# A nanobody against an AraC family regulator: reading the interface one change at a time

Our target is annotated as an AraC family transcriptional regulator from bacteria, and the chain shown may be only one domain of it. The binder is a nanobody of 122 residues. Both are numbered sequentially along the chains here.

Target sequence: MILPTKHVRPDRALIGVGAEVIDILKRPMTISGLWDEMRGRRSLHAPNAPIDYQWFILSLDLLFTIGAVDFDRGLVRRAQS

Starting design: QVQLQESGGGLVQAGGSLRLSCAASGTSISTRYAGWYRQAPGKERELVASISVFGLTNYADSVKGRFTISRDNAKNTVYLQMNSLKPEDTAVYYCAVSKGRGTLGNRENLYWGQGTQVTVSS

The predicted pose of the binder on its target:
Amino acid sequence: MILPTKHVRPDRALIGVGAEVIDILKRPMTISGLWDEMRGRRSLHAPNAPIDYQWFILSLDLLFTIGAVDFDRGLVRRAQS
Amino acid sequence: QVQLQESGGGLVQAGGSLRLSCAASGTSISTRYAGWYRQAPGKERELVASISVFGLTNYADSVKGRFTISRDNAKNTVYLQMNSLKPEDTAVYYCAVSKGRGTLGNRENLYWGQGTQVTVSS
Repeated sequence: MILPTKHVRPDRALIGVGAEVIDILKRPMTISGLWDEMRGRRSLHAPNAPIDYQWFILSLDLLFTIGAVDFDRGLVRRAQS
Repeated sequence: QVQLQESGGGLVQAGGSLRLSCAASGTSISTRYAGWYRQAPGKERELVASISVFGLTNYADSVKGRFTISRDNAKNTVYLQMNSLKPEDTAVYYCAVSKGRGTLGNRENLYWGQGTQVTVSS
């Protein structure tokens, strides 16, 4: 389910953040590198919908919990299965 | 086999500080939620502080501003820094980590330490 970002409740904003994380993760990345890329994309493509670091970290924890990403030796990557 | 070993407990005067450590063996904590629980005599075991896989922390209202949870993945150790201790902080403190990718909310899926006694005298 997709909703406009300008009118999204906090829980729905996390779904959008998670999707962006997956899109950015073309290869393994550090947490800081992923954060920098997400902020850069948001400032360019969604300047009205900034995220803070706590929302970003919460999205990573959610993605890890559902098995969408892995974390190994300091790198985040898409899960392979 | 997974083991969690708490240390750093003891007797301390009100207003004092203690640092609890939880050394894990048999598994890596780097991909696990970790937390500190406490149980005072006659009370239910309660979550005091937690830290997520990616570093998000949460605290019970009774300890906010006084306690700090942290982890050191290289040492495979979780810490609880306890400042401004009060007699009501007296309890057995338990370390817990998640068994899988879950949070601390499902207590059946946690590894537990044996506990360390903290006693705060007035």

One caution before we look at anything: every structure and every binding outcome I describe is computed, and none of it has been measured.

Now the site. The target offers a largely greasy surface, built from I31, I57, L58, L60 and F64 in its helices and V69, F71 and V76 in its strands. Two acids interrupt it, D61 on a helix and D70 on a strand, with T65 and G67 close by.

In the starting design, three loops of the binder meet this surface. From CDR1, T31 packs against the target's F64 and Y33 against D61. From CDR2, F54 lies among I31, I57, L60, D61, F64 and F71, and its backbone hydrogen-bonds to D61. Next to it, S52 hydrogen-bonds to D61, V53 packs on F64 and makes a backbone hydrogen bond to D61, and L56 rests on L58. From CDR3, R101 forms a salt bridge with D70 and reaches F64, T65, G67 and V69.

Each mutant below is built on the working design, meaning the best one so far. Try to guess each result before I give it.

## Mutant 1: positions 55 and 101

The changes are G to Y at position 55 and R to K at position 101. G55 only grazes the target's I57. R101 does far more: its side chain bonds to the backbone of F64 and V69 and pairs with D70, and it packs on F64, T65 and G67.

This variant is predicted to bind the target worse, so the working design stays as it is. The new Y55 does find I31 and F71, but K101 keeps only its packing on F64. Lysine has arginine's charge without its broad, many-handed head group, which may be why the network is lost. The two changes came together, so neither can be blamed alone.

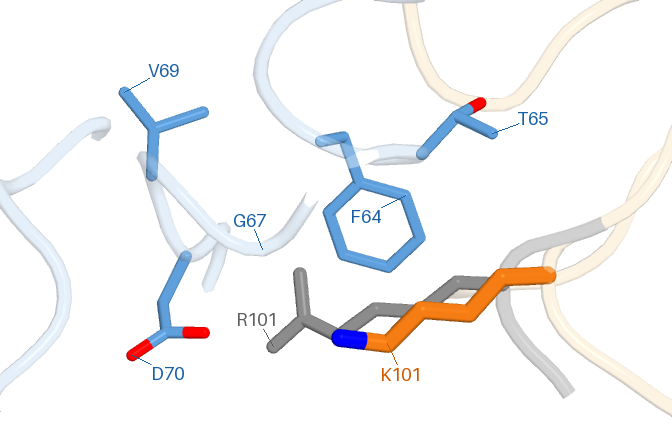
R to K at position 101, with the old side chain in gray, the new one in orange and the target's F64, T65, G67, V69 and D70 in blue. Throughout, dashed lines are the polar contacts of just the one model drawn; only those that persist from model to model count as bonds in the text.

## Mutant 2: positions 33 and 55

Here we make Y to F at position 33 and G to D at position 55. Y33 packs on the target's D61, and G55 has only its light brush with I57.

Predicted outcome: loss of affinity. The working design is unchanged. F33 still packs on D61, while D55 finds no lasting partner, and R101 loses its backbone hydrogen bond to T65. One plausible reason is charge, since D55 adds a negative group to a loop that already sits against an acid, D61.

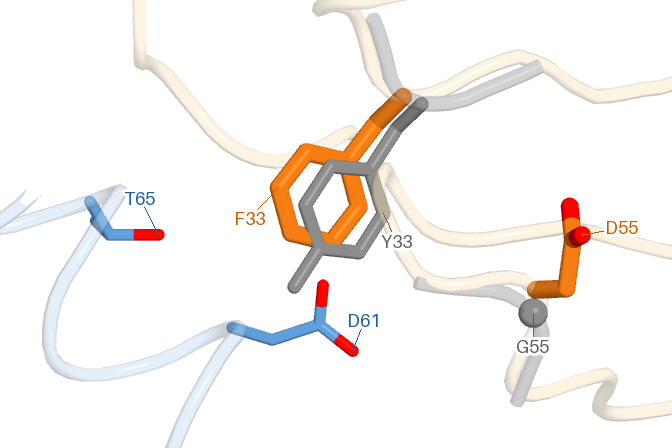
Y to F at position 33 and G to D at position 55, near the target's D61 and T65.

## Mutant 3: positions 54 and 101

The changes are F to L at position 54 and R to G at position 101. F54 is the binder's broadest greasy contact, touching I31, I57, L60, D61, F64 and F71. R101 holds the salt bridge to D70 and the bonds around it.

Incorporating both is predicted to reduce affinity sharply, and we keep the working design. The model cannot settle on a placement for this mutant, so there are no new contacts to read. Presumably the losses add up: leucine is smaller than phenylalanine and lacks its ring, and glycine has no side chain to offer D70.

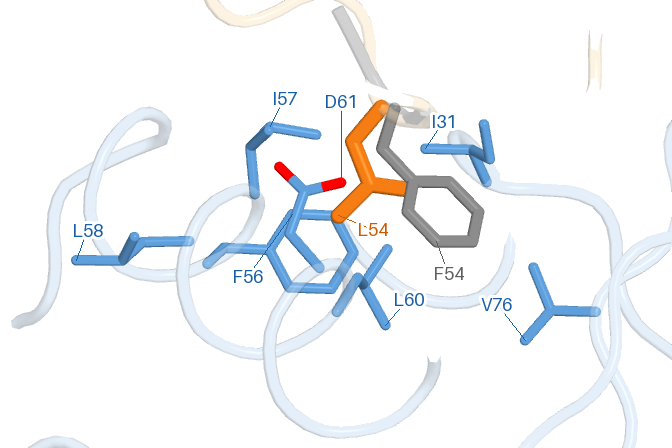
F to L at position 54, laid onto the earlier design's pose, with the target's I31, F56, I57, L58, L60, D61 and V76.

## Mutant 4: positions 33 and 52

We return to Y to F at position 33, this time with S to G at position 52. Y33 packs on the target's D61, and S52 hydrogen-bonds to that same acid.

With this pair, the predicted affinity of the binder for the target rises. Both changes are carried forward, so the working design now has F33 and G52. F33 packs on T65 as well as D61, and G52 barely meets D61. Elsewhere, V53 gains F71 and F54 gains V69 and V76, though T31 lets go of F64 and R101 gives up its contacts with T65. The likely gain is extra greasy packing, outweighing a lost hydrogen bond. Which change matters more, we can't say.

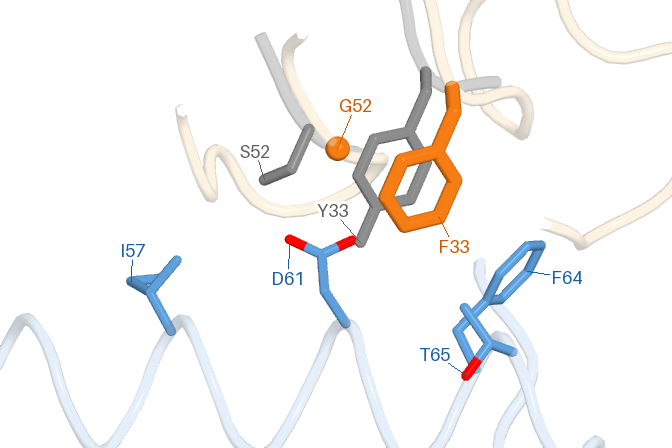
Y to F at position 33 and S to G at position 52, with the target's I57, D61, F64 and T65.

## Mutant 5: positions 52 and 54

Now G to R at position 52 and F to K at position 54. G52 hardly touches the target. F54 by this point packs on I31, I57, L60, D61, F64, V69, F71 and V76, and keeps its backbone bond to D61.

For the binder carrying this pair, association with the target is predicted to be strongly disfavored relative to the working design, which stands. No reliable pose emerges. Lysine's charge is probably a poor match for the greasy surroundings that F54 occupies.

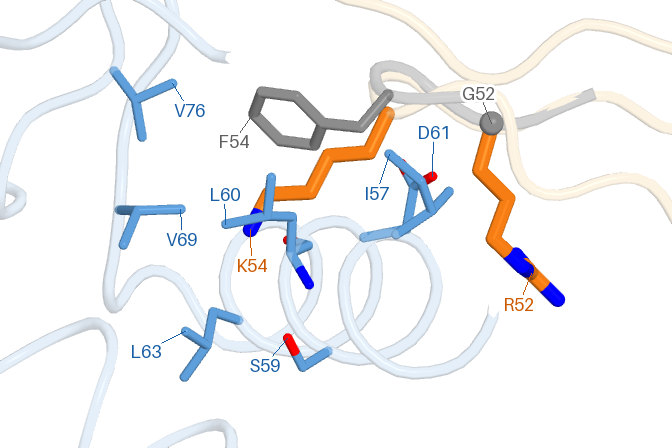
F to K at position 54 and G to R at position 52, laid onto the earlier design's pose, with the target's I57, S59, L60, D61, L63, V69 and V76.

## Mutant 6: positions 30 and 54

The changes are S to G at position 30 and F to L at position 54. S30 just brushes the target's F71, while F54 sits in its full greasy setting.

S to G and F to L on the binder: predicted binding well down against the working design, which we retain. Again the modelled complex is too uncertain to give contacts. Since S30 had little to lose, the smaller, ringless side chain at 54 is the likelier problem, though the pair doesn't prove it.

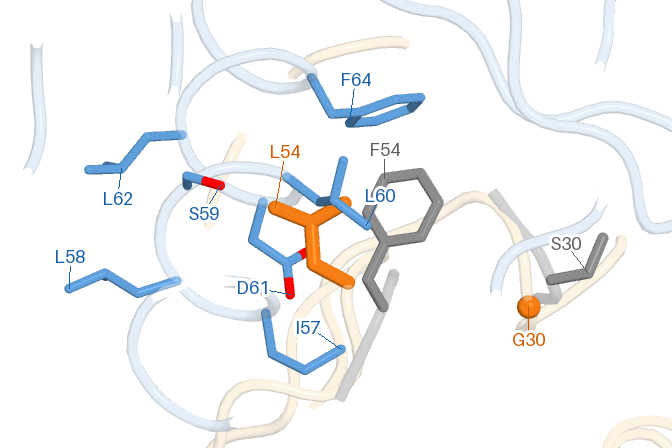
F to L at position 54 and S to G at position 30, laid onto the earlier design's pose, with the target's I57, L58, S59, L60, D61, L62 and F64.

## Mutant 7: positions 52 and 54

Here G becomes N at position 52 and F becomes Y at position 54. G52 contributes little contact with D61. As for F54, tyrosine keeps the ring and adds a hydroxyl, so this is a gentler swap than the earlier ones.

The variant is predicted to bind the target far worse, and the working design holds. The model offers no dependable placement. Perhaps the added hydroxyl is unwelcome among so many greasy residues, but asparagine at 52 could equally be at fault.

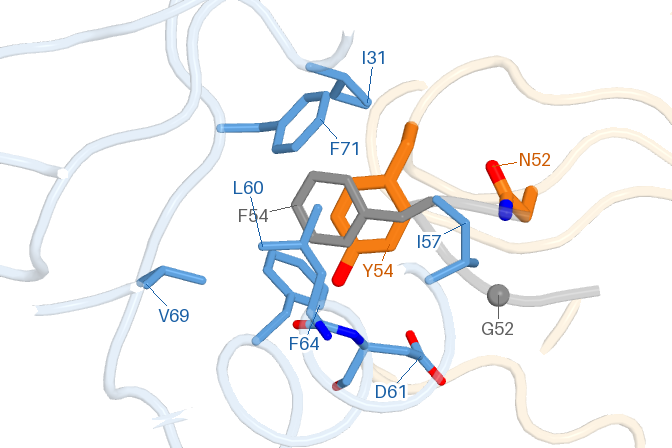
F to Y at position 54 and G to N at position 52, with the target's I31, I57, L60, D61, F64, V69 and F71.

## Mutant 8: positions 33 and 54

The changes are F to Y at position 33, which restores the starting residue, and F to L at position 54. F33 packs on the target's D61 and T65, and F54 on its wide greasy patch.

Predicted outcome: a large loss of affinity. Nothing is carried forward. There is no trustworthy pose to inspect. Y33 belonged to a starting design whose interface could be modelled, so suspicion leans toward the smaller leucine at 54.

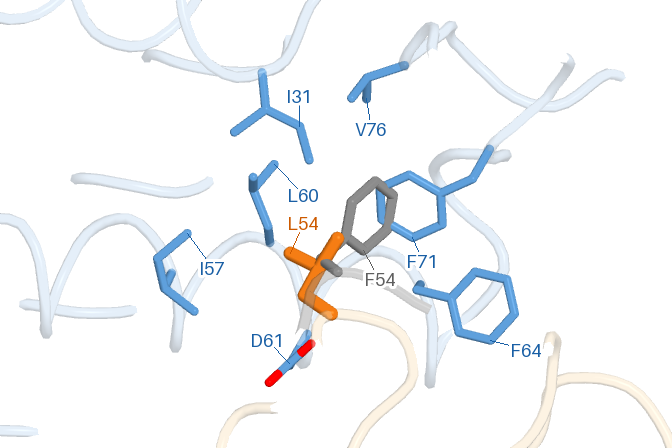
F to L at position 54, with the target's I31, I57, L60, D61, F64, F71 and V76.

## Mutant 9: positions 54 and 98

Now F to L at position 54 goes with S to R at position 98. F54's contacts are as before. S98, in CDR3, has no steady contact with the target.

Incorporating these changes is predicted to cut affinity severely, so the working design remains. The new contacts can't be read with any confidence. Lost bulk at 54 fits the result, but a large, charged arginine at 98 might also disturb the loop.

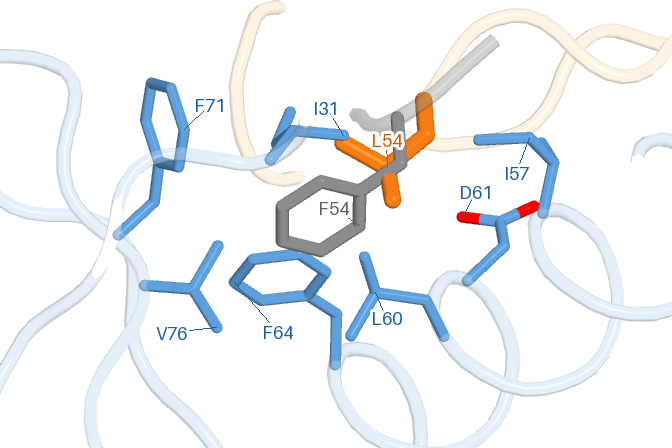
F to L at position 54, with the target's I31, I57, L60, D61, F64, F71 and V76.

## Mutant 10: positions 33 and 54

Here F becomes N at position 33 and F becomes L at position 54. F33 covers the target's D61 and T65, and F54 covers the greasy patch.

With both in place, the predicted affinity of the binder for the target falls a long way, and we stay with the working design. The model doesn't commit to a bound arrangement. Both changes remove an aromatic ring, which is a reasonable explanation for the pair taken together.

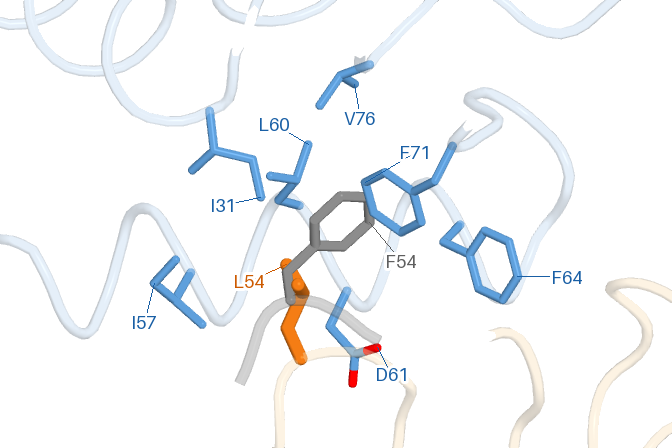
F to L at position 54, with the target's I31, I57, L60, D61, F64, F71 and V76.

## Mutant 11: positions 52 and 53

The changes are G to Y at position 52 and V to K at position 53. G52 barely reaches the target's D61. V53 packs on F64 and F71, and its backbone bonds to D61.

For the binder carrying these two, association with the target is predicted to be heavily disfavored relative to the working design, which is kept. No usable pose comes out. A charged lysine is likely a poor replacement for valine against two phenylalanines, and the bulk of Y52 may add to the trouble.

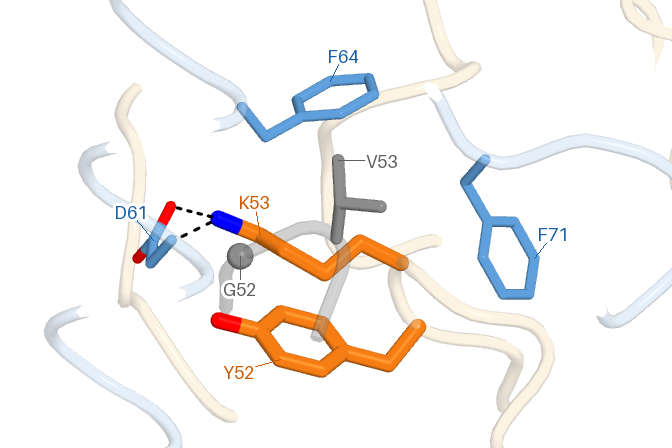
V to K at position 53 and G to Y at position 52, with the target's D61, F64 and F71.

## Mutant 12: positions 52 and 56

Now G to E at position 52 and L to A at position 56. G52 sits at the edge of D61. L56 packs on the target's L58 and D61 and makes a backbone hydrogen bond to D61.

G to E and L to A on the binder: predicted binding far down against the working design, which doesn't move. The complex can't be placed with confidence. Glutamate probably repels the target's D61, while alanine gives up some of leucine's packing.

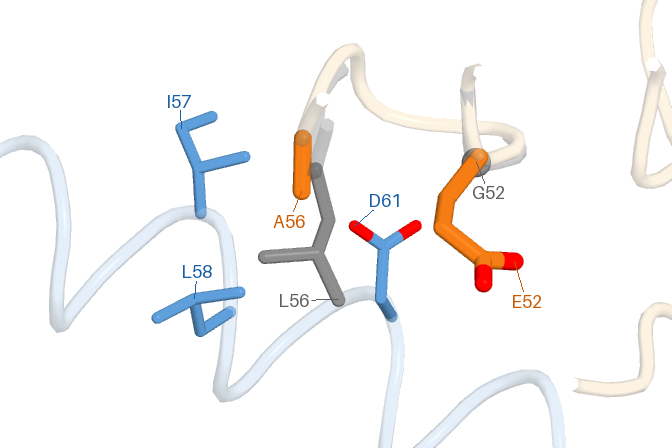
L to A at position 56 and G to E at position 52, with the target's I57, L58 and D61.

## Mutant 13: positions 30 and 54

The changes are S to G at position 30 and F to M at position 54. S30 scarcely meets F71. Methionine is greasy and long, so it tests whether F54 needs its ring or just its oiliness.

The variant is predicted to bind the target much worse, leaving the working design in place. The modelled pose is again unreliable. The result suggests that a flexible, greasy chain can't stand in for a flat ring here, with the usual doubt about the partner change.

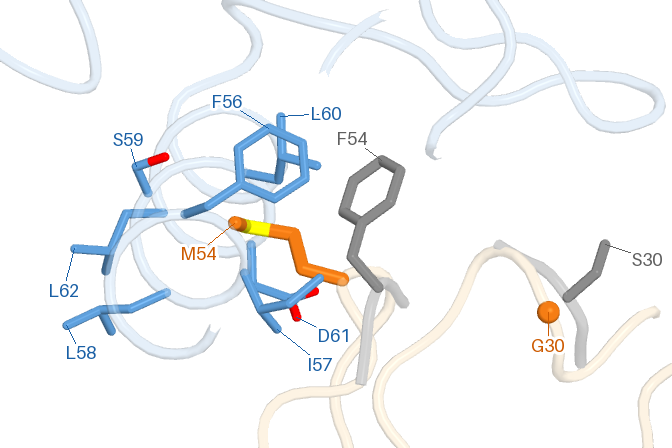
F to M at position 54 and S to G at position 30, laid onto the earlier design's pose, with the target's F56, I57, L58, S59, L60, D61 and L62.

## Mutant 14: positions 30 and 56

Here S becomes D at position 30 and L becomes S at position 56. S30 only skims the target's F71. L56 packs on L58 and D61, with its backbone bonded to D61.

Predicted outcome: gain of affinity. Both changes are carried forward, giving D30 and S56. D30 still only skims F71. S56 keeps the packing and the backbone bond, adds I57, and makes a further hydrogen bond to D61, and R101 packs on T65 again. A small polar residue beside an acid is the likeliest source of the gain, although D30 came along with it.

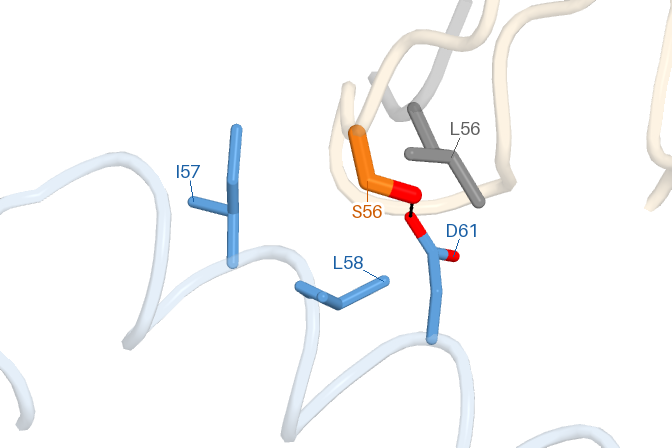
L to S at position 56, with the target's I57, L58 and D61.

## Mutant 15: positions 52 and 56

The changes are G to N at position 52 and S to R at position 56. G52 has its faint contact with D61. S56 packs on the target's I57, L58 and D61 and hydrogen-bonds to D61.

Incorporating them is predicted to reduce affinity drastically, and the working design stays. No firm pose is available. On charge alone, arginine near D61 sounds attractive, so its size is the more likely objection.

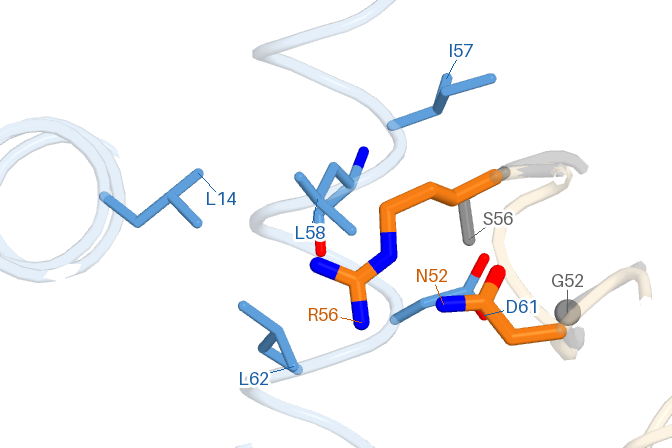
S to R at position 56 and G to N at position 52, laid onto the earlier design's pose, with the target's L14, I57, L58, D61 and L62.

## Mutant 16: positions 31 and 56

S to R at position 56 appears again, now with T to S at position 31. T31 lightly touches the target's F64 and F71, and S56 has its cluster of contacts around D61.

With this pair, the predicted affinity of the binder for the target drops steeply, so neither change is kept. This time there are contacts to read. S31 packs on F64 and F54 picks up I57, but R56 holds only L58. The backbone bonds from V53 and F54 to D61 disappear, as does F33's packing on T65. The bulky arginine may be pushing the loop away from D61.

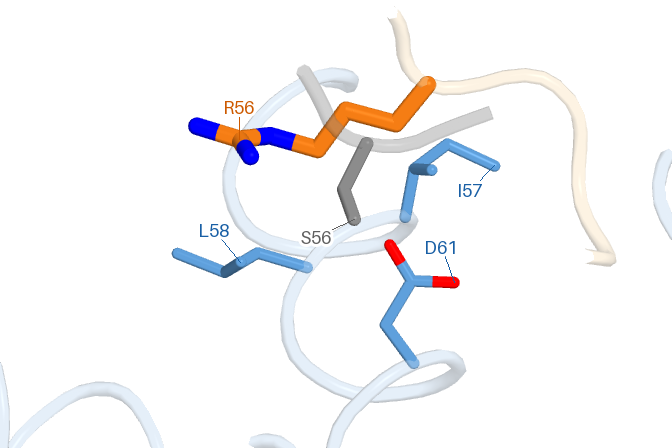
S to R at position 56, with the target's I57, L58 and D61.

## Mutant 17: positions 53 and 56

The changes are V to T at position 53 and S to T at position 56. V53 packs on the target's F64 and F71 and bonds to D61 through its backbone. S56 bonds to D61 and packs around it.

For the binder carrying both threonines, association with the target is predicted to be strongly disfavored relative to the working design. Again no secure pose results. T53 is more polar than valine against two phenylalanines, which may hurt, but such modest swaps don't readily explain so large a drop.

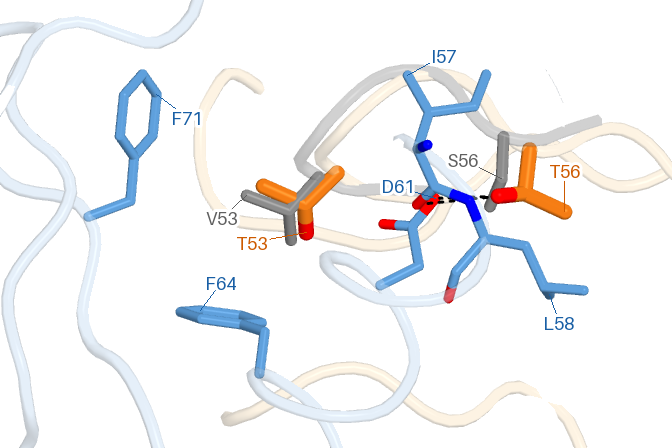
S to T at position 56 and V to T at position 53, with the target's I57, L58, D61, F64 and F71.

## The design we end with

The best design overall is therefore the one from mutant 14, which carries D30, F33, G52 and S56. It is predicted to bind better than the starting design, and its modelled interface earns moderate confidence.

Final design: QVQLQESGGGLVQAGGSLRLSCAASGTSIDTRFAGWYRQAPGKERELVASIGVFGSTNYADSVKGRFTISRDNAKNTVYLQMNSLKPEDTAVYYCAVSKGRGTLGNRENLYWGQGTQVTVSS

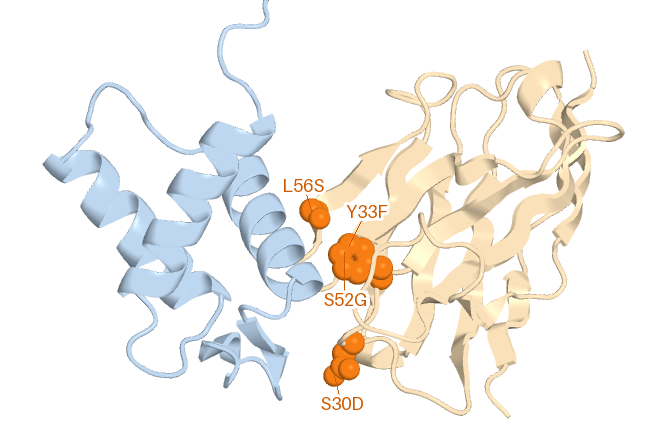
The whole final complex, with the target in pale blue, the binder in pale orange and the side chains that differ from the start as orange spheres.

## What this target wants from a binder

The predictions favor a greasy, aromatic centre with precise polar contacts around it. Position 54 carries the most packing and appears to want phenylalanine: leucine, methionine, tyrosine and lysine all accompany large predicted losses, though always with a second change. Beside it, position 53 seems to want valine, since lysine and threonine both appear in failing pairs.

The target's D61 is best met by backbone bonds from this loop and a small hydroxyl at position 56. Serine there came with a gain, while arginine, alanine and threonine came with large losses. At position 52, glycine is favored, and every larger residue tried in its place sits in a poor pair. Position 55 also looks best left as glycine.

At position 33, phenylalanine is part of one improving pair and one losing pair, so it is promising but not proven. Position 101 wants arginine, to pair with D70 and bond to the backbone around F64 and V69, and even lysine looks like a weak substitute. D30 hardly touches the target, and its share of the gain remains open.

What the predictions advise against is charge or lost ring area at 54, bulk at 52 and 56, and added acids facing D61. Because the changes were made in pairs, testing them singly would be the best way to firm up these lessons.